The target is cytochrome oxidase complex assembly protein 1 from Polyphaga, and the sequence used may cover just one domain. The site is a patch where a helical stretch lies near a loop and the strand that follows it. The binder is a 118-residue nanobody (VHH).

Target sequence: MGVSNMTLVRIGAIGGVATVTMGMLLKNKLNHNIKQTEYYKDALKTLRSHPGAVYLLGEPIKDLGIEVGNERDNFTKGNYAQYRVPLKGMKQRGTLYFWAERVDTQKEWIVNRMELEVAEYTDRRMLIKSVEVNKT

Starting nanobody: QVQLVESGGGLVQPGGSLRLSCVDSRSLSDNYIYNWYRQAPGKERELVAALLSEDFTKYADSVKGRFTISRDNAKNTVYLQMRDLKPEDTAVYYCNLGKSPNSEDGPWGQGTQVTVSS

The predicted pose of the binder on its target:
């Protein structure tokens, strides 16, 4: 007695759903961890208070899921962090690019550069913030 | 309280140039956007230019390439440089300080008339 074709189809579908579900859970956990950092919170607060960003995106500005698998654009290494954050505003979608660093592990993180790209102007970015981080 | 005063309007021939000024009674604000709007008789007010940041500006399609918005913080003044003026540009021009495009939020200036006629 062999297994029916319908039983094999059902086994494959269950396996597929489980794999996708595990991938989503991991992605959500990594996103949560990044979004709880002080530099991420500071970047979003700065963005939401910037009049040009609010003008282009429209309130409310929602941060969407970070593409955590793209380690070229999204990483924290040592005293340096860099993220590409998809956004959705009332008027259009956009992307926040931000860079953060600290002098050493005992010092506060500083978001030292932020740039905004919106769907309307894909060929240029608006500078939101640019500061230098001092060693002293 | 912020007060905005427009000036620089007048009568010009087609193809002419004007520079409008908007003086802010206080220092220019970094918390809001300076806009230029215009309203022709019997028409709705329309956005002409917005200064979103020092390095990022937005213009209505009808004025792109002809108008330039800028600011001079030392003089507390926002400018609208208008070139290659057309009869269709005839309107009262208003300076506005707002949070978003097409916002009716104040403050507004009293307006300056621009007339483009042969």

Numbering runs straight along each chain, with no antibody scheme. All structures and binding effects here come from computed models of the complex, not from measurement.

The target's helical part supplies P51, G52, Y55 and L56, the loop supplies Y121, R124 and R125, and the strand supplies M126 and L127. The starting nanobody meets them with I33 in CDR1, with L52, S53, F56 and K58 in CDR2, and with P101 in CDR3. Every change is made in the nanobody, on the running best, which at first is the starting design.

## Mutant 1: position 58

Changing K to R at position 58 leaves predicted binding about the same. In CDR2, K58 lies against target Y55 and forms a salt bridge with target E120. Arginine keeps the bridge and trades the Y55 contact for a hydrogen bond to target Y121. One long, positive side chain seems about as good as the other, and the running best keeps lysine.

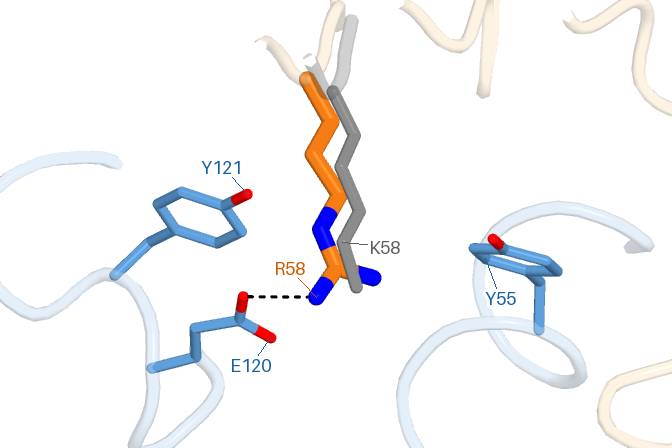
K to R at position 58 near target Y55, E120 and Y121, with the old side chain gray, the new one orange and target residues blue. Throughout, dashed lines are the polar contacts of just the one model drawn; the text follows the consensus of the predictions, so the two can differ.

## Mutant 2: positions 56 and 99

With F to I at position 56 and K to E at position 99, predicted binding is much weaker. The nanobody's F56 sits among target L56, Y121, R124, R125 and M126, while K99 in CDR3 only grazes target P51 and Y55. The mutant cannot be placed reliably, so its contacts are unknown. Losing a well-surrounded ring is a plausible cause, but the charge reversal may also count. Both changes are dropped.

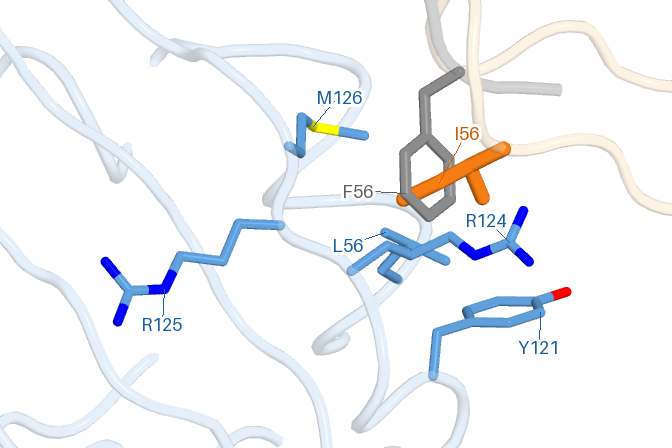
F to I at position 56, shown with target L56, Y121, R124, R125 and M126.

## Mutant 3: position 33

I to P at position 33 is predicted to be damaging. The isoleucine rests against target P51 and Y55, a natural place for a nonpolar side chain. With proline, the model finds no convincing way to bind. Proline has less reach and restricts the backbone, so it may spoil both the contact and the shape of CDR1. Isoleucine stays.

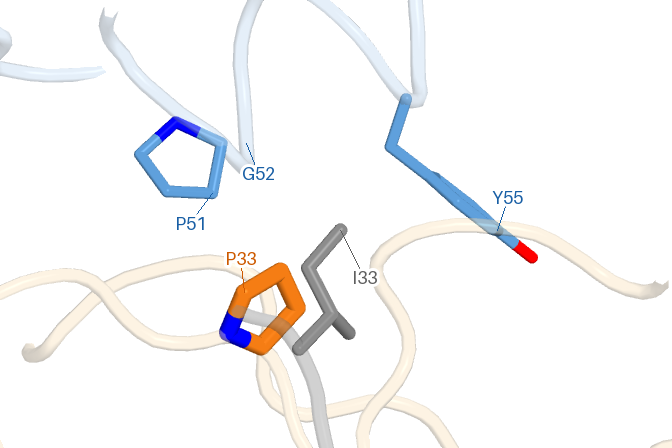
I to P at position 33, beside target P51, G52 and Y55.

## Mutant 4: positions 30 and 53

This mutant combines D to Y at position 30 with S to T at position 53, and the predicted effect is negative. The nanobody's D30 is at the fringe, just brushing target P51, and its S53 lies against target M126. Both replacements add bulk, so crowding is possible. The modelled complex is too uncertain to say which is responsible, and neither is kept.

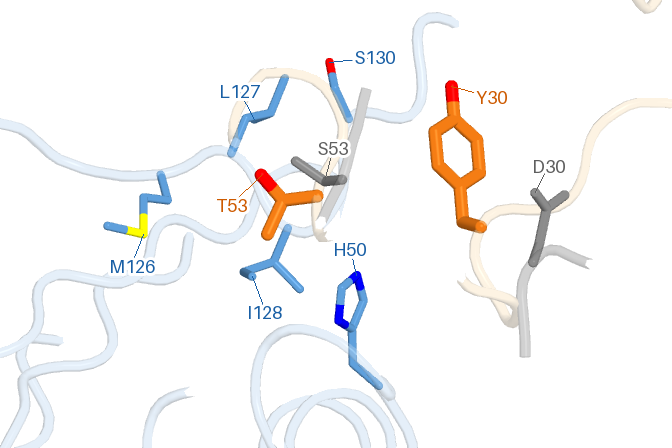
D to Y at position 30 and S to T at position 53, with target H50, M126, L127, I128 and S130.

## Mutant 5: position 33

For I to R at position 33, the predicted effect is strongly negative. The snug contact of isoleucine with target P51 and Y55 gives way to a complex with no dependable arrangement. A likely reason is that arginine is too long for this spot and brings a charge to a largely nonpolar surface. The running best is unchanged.

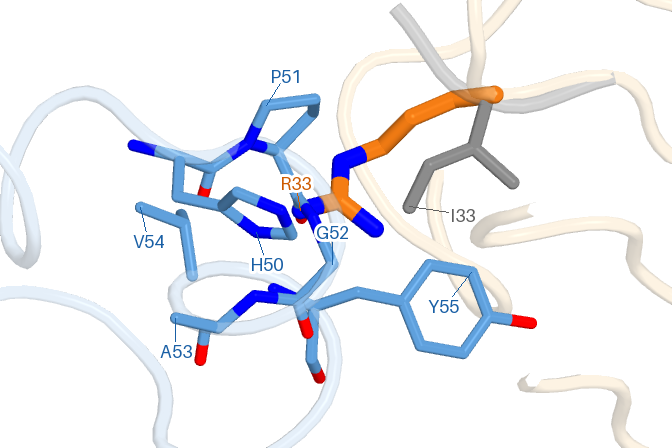
I to R at position 33, with the mutant laid onto the earlier design's pose near target residues H50 through Y55.

## Mutant 6: position 99

K to N at position 99 is predicted to be tolerated. Like lysine, asparagine only skims target P51 and Y55, so the positive charge appears dispensable. The nanobody's L52 picks up a contact with target M126, but that brings no clear overall gain, and the change is not carried forward.

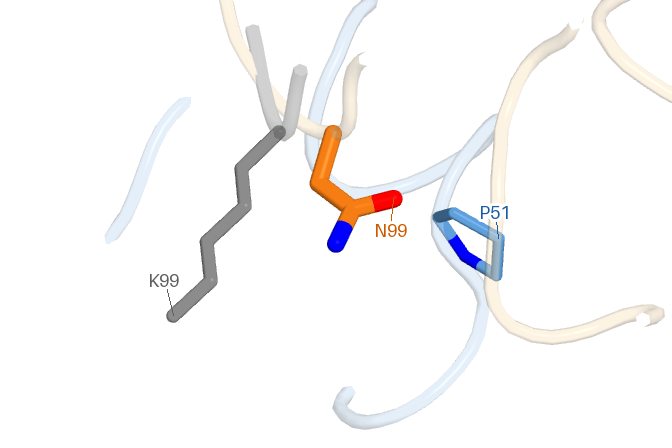
K to N at position 99, shown with target P51.

## Mutant 7: position 58

When K goes to L at position 58, predicted binding is much stronger. The salt bridge to target E120 and the contact with target Y55 disappear, and leucine settles against target Y121. Elsewhere in CDR2, L52 reaches target M126, and D55 now lies against target L127 and hydrogen bonds to its backbone.

An exposed salt bridge is often worth little, because water competes for both partners. A compact hydrophobic side chain probably suits the tyrosine ring better than lysine or arginine does, and may let the loop sit closer to the strand. This mutant becomes the running best.

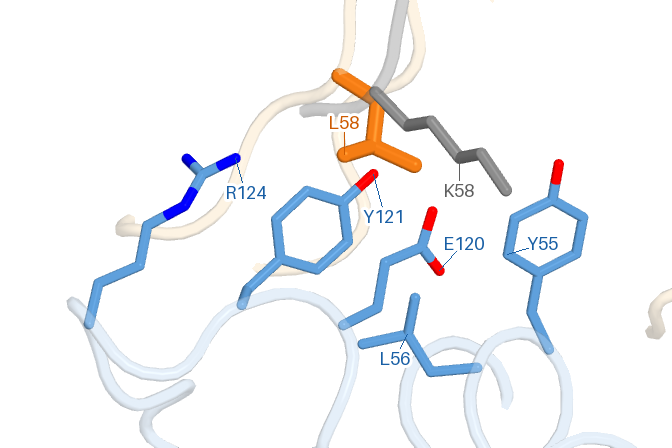
K to L at position 58, among target Y55, L56, E120, Y121 and R124.

## Mutant 8: position 56

On its own, F to I at position 56 makes predicted binding weaker. Isoleucine still meets target L56, Y121, R124 and M126, but misses R125. The nanobody's T57 loses its backbone hydrogen bond to target R124, its L52 leaves target M126, and its D55 side chain shifts its packing from target L127 to M126. A new contact between nanobody L58 and target Y55 does not compensate. The flat ring seems to seat the whole loop better than a smaller, branched side chain can, so phenylalanine stays.

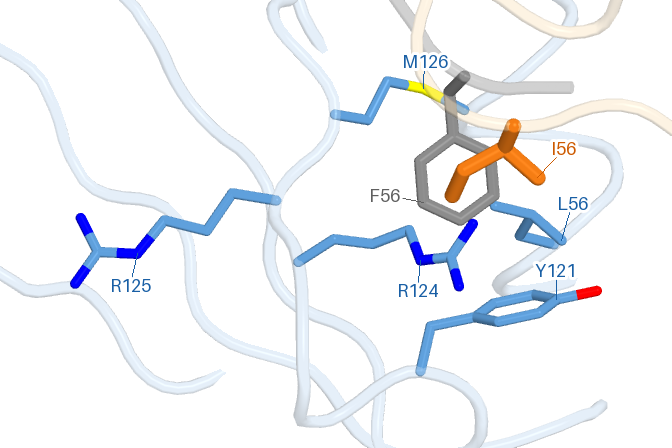
F to I at position 56, surrounded by target L56, Y121, R124, R125 and M126.

## Mutant 9: positions 33 and 52

Together, I to L at position 33 and L to P at position 52 are predicted to be severely damaging. Both original residues face the target's helix: I33 meets target P51 and Y55, and L52 meets target G52, Y55 and L56, plus M126 on the strand. No trustworthy binding geometry emerges for the mutant. Proline could distort CDR2 while removing a central contact, but the leucine is not tested separately. Both are discarded.

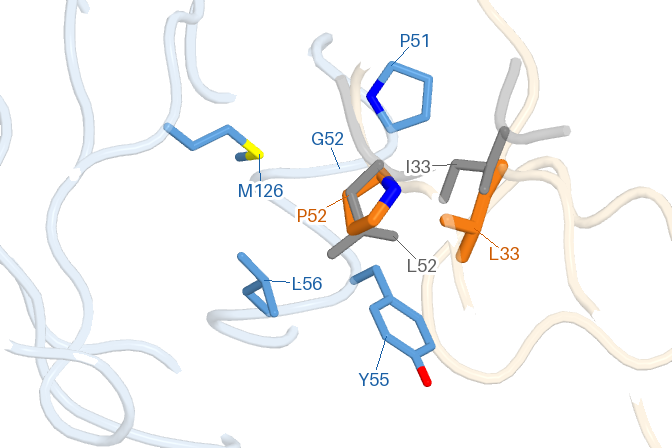
I to L at position 33 and L to P at position 52, with target P51, G52, Y55, L56 and M126.

## Mutant 10: positions 55 and 56

Predicted binding is far weaker with D to E at position 55 and F to T at position 56. The model no longer settles on a pose. Glutamate may be too long to repeat aspartate's hydrogen bond to the target L127 backbone, and small, polar threonine is an unlikely substitute for a ring between target L56, Y121 and M126. Their shares cannot be separated, and the running best stands.

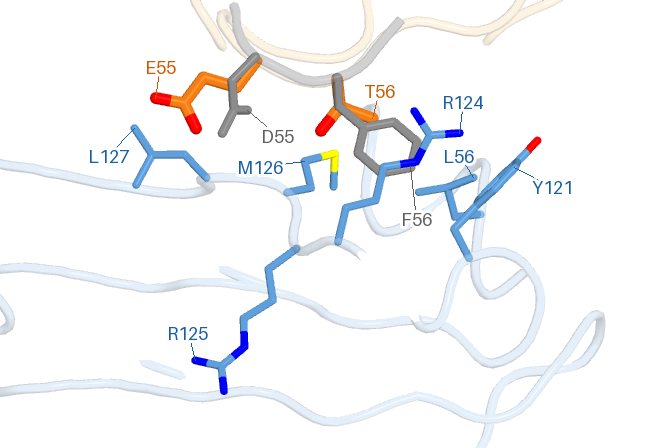
D to E at position 55 and F to T at position 56, near target L56, Y121 and R124 through L127.

## Mutant 11: position 33

The predicted effect of I to V at position 33 is roughly neutral. Valine holds the same contacts with target P51 and Y55, although the nanobody's D55 loses its hold on target L127. Unlike proline and arginine, valine shares isoleucine's nonpolar, beta-branched shape, which may be what this position needs. With no clear gain, isoleucine remains.

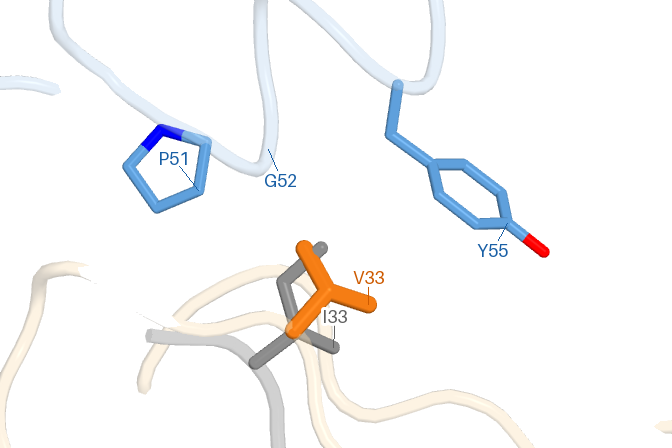
I to V at position 33, next to target P51, G52 and Y55.

## Mutant 12: position 101

P to G at position 101 is predicted to be tolerated. The CDR3 proline leans on target Y55, whereas glycine makes no lasting contact, and the nanobody's L52 also slips away from target M126. Since these losses cost so little, the proline looks like a peripheral contact. The change is not adopted.

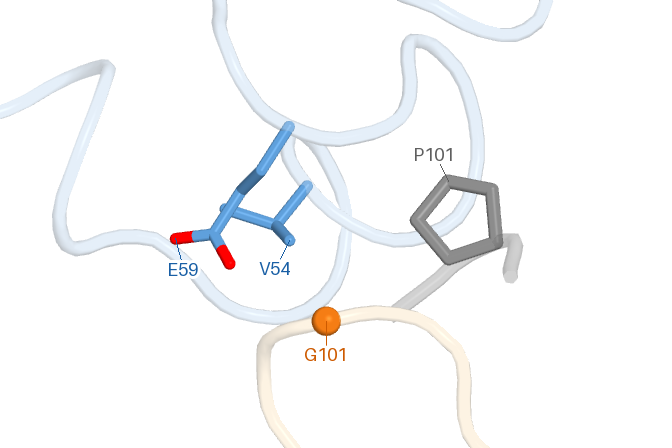
P to G at position 101, with the old binder laid onto the new pose and target V54 and E59 drawn.

## Mutant 13: positions 31 and 56

Pairing N to D at position 31 with F to I at position 56 has a negative predicted effect. Nanobody residue 31 is only in glancing contact with target P51 in either form. The rest largely repeats mutant 8: isoleucine misses target R125, and the backbone hydrogen bond from nanobody T57 to target R124 is lost. The missing ring is therefore the likely cause, with no sign of rescue by aspartate. Neither change is kept.

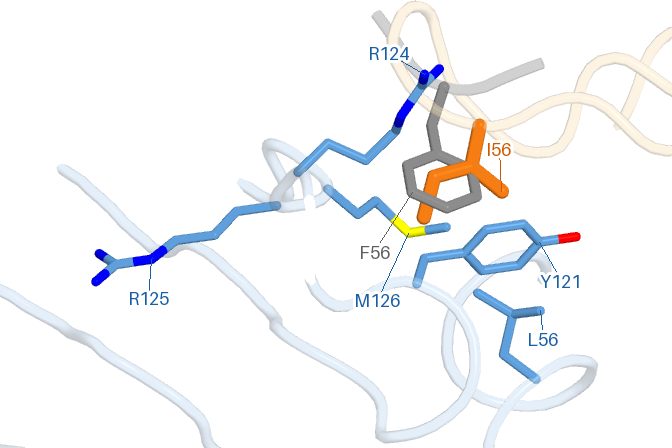
F to I at position 56, drawn with target L56, Y121, R124, R125 and M126.

## Mutant 14: position 57

T to Q at position 57 is predicted to be advantageous. Both residues hydrogen bond to target R124 through their own backbone, so the direct contact does not explain the gain. Nearby, nanobody L58 adds a contact with target Y55 while nanobody L52 loses target M126, which may reflect a small resettling of CDR2. This is the new running best, carrying Q57 and L58.

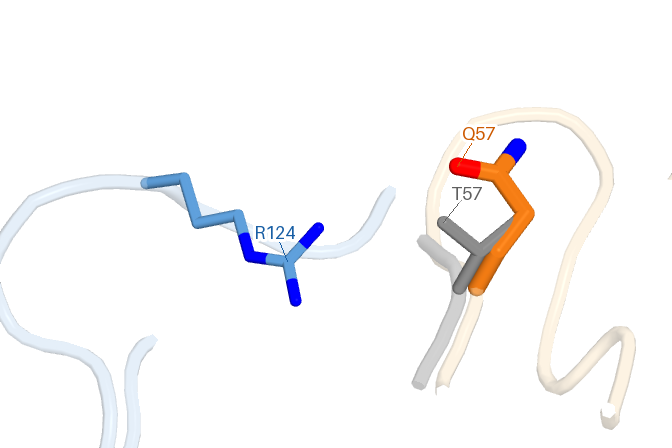
T to Q at position 57, beside target R124.

## Mutant 15: position 55

With D to Y at position 55, predicted binding is weaker. Aspartate lies against target L127 and hydrogen bonds to its backbone, while the new tyrosine hardly reaches that residue. The nanobody's L52 regains target M126, but this is not enough. The strand's backbone seems to call for a short polar partner, which a bulky ring cannot imitate. The change is dropped.

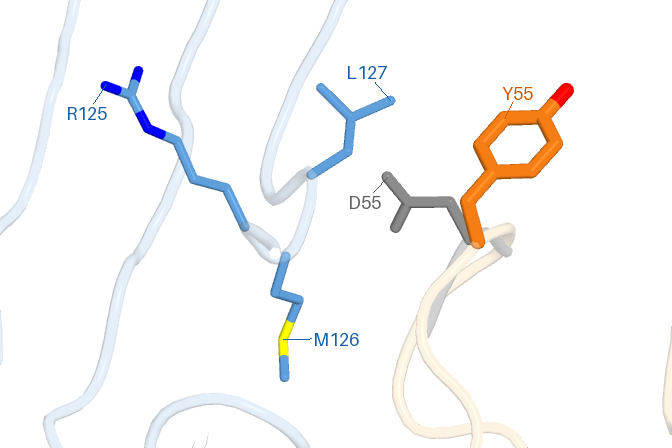
D to Y at position 55, alongside target R125, M126 and L127.

## Mutant 16: positions 31 and 55

N to S at position 31 plus D to N at position 55 gives a positive predicted effect. Nanobody residue 31 still only brushes target P51. The new N55 keeps the hydrogen bond to the target L127 backbone, adds one to the R125 backbone, and lies against both M126 and L127. The nanobody's L52, E54 and S100 gain contacts with target M126, L127 and Y55 respectively, while its F56 loses target R125.

An amide can both donate and accept hydrogen bonds, whereas aspartate's carboxylate only accepts, so asparagine is a good match for exposed backbone. That makes it the likelier contributor, though neither change is tested alone. Both enter the running best.

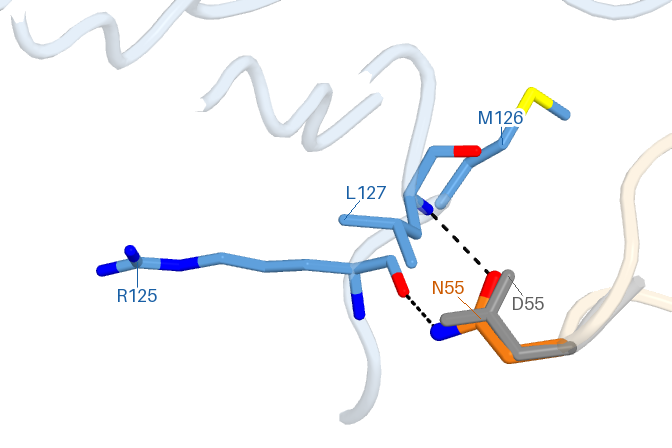
D to N at position 55, shown with target R125, M126 and L127.

## Mutant 17: positions 55 and 56

Combining N to D at position 55 with F to I at position 56 is predicted to be very damaging. Aspartate keeps the hydrogen bond to the target L127 backbone but not the one to R125. Isoleucine touches the same target residues as phenylalanine, a reminder that having the same neighbors need not mean fitting as well. The nanobody's L52 loses target M126, its E54 loses target L127, and its S53 loses a hydrogen bond to the L127 backbone. The drop exceeds that for isoleucine alone in an earlier background, hinting that both changes matter. Neither is retained.

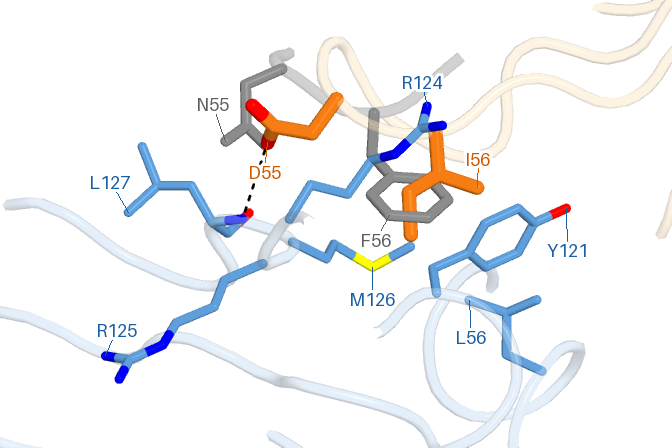
N to D at position 55 and F to I at position 56, with target L56, Y121 and R124 through L127.

## The best design and what the target wants

Mutant 16 is the overall best, with a confidently modelled interface and much stronger predicted binding than the start. It carries N to S at position 31, D to N at position 55, T to Q at position 57 and K to L at position 58.

Final nanobody: QVQLVESGGGLVQPGGSLRLSCVDSRSLSDSYIYNWYRQAPGKERELVAALLSENFQLYADSVKGRFTISRDNAKNTVYLQMRDLKPEDTAVYYCNLGKSPNSEDGPWGQGTQVTVSS

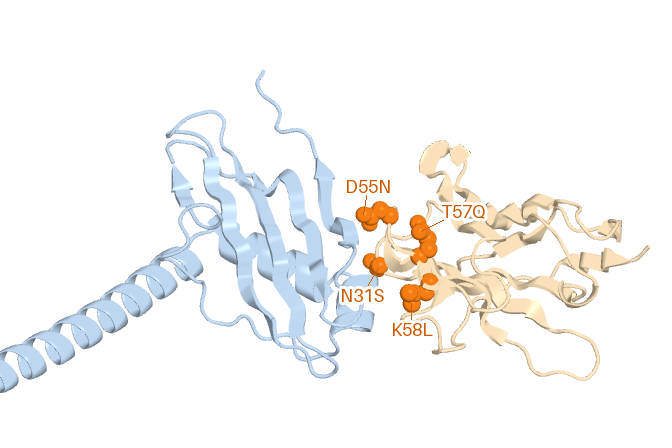
The whole final complex, with the target pale blue, the nanobody pale orange and side chains that differ from the start as orange spheres.

The predictions favor an interface carried by CDR2. Its hydrophobic core is L52 against the target's helix and M126, an aromatic F56 among target L56, Y121, R124 and M126, and L58 against target Y55 and Y121. At position 58, leucine is preferred to either positive residue, even at the cost of a salt bridge.

Beside that core, the models favor short polar side chains along the target's backbone, with S53 bonding to target L127 and N55 to target R125 and L127. Glutamine is preferred to threonine at position 57, for reasons that remain unclear. In CDR1, position 33 suits isoleucine or valine against target P51, while CDR3 positions 99 and 101 look more forgiving.

The predictions argue against proline or arginine at position 33, tyrosine at position 55, and giving up the ring at position 56. Proline at position 52 and extra bulk at positions 30 and 53 also deserve caution, though each appears only alongside another change.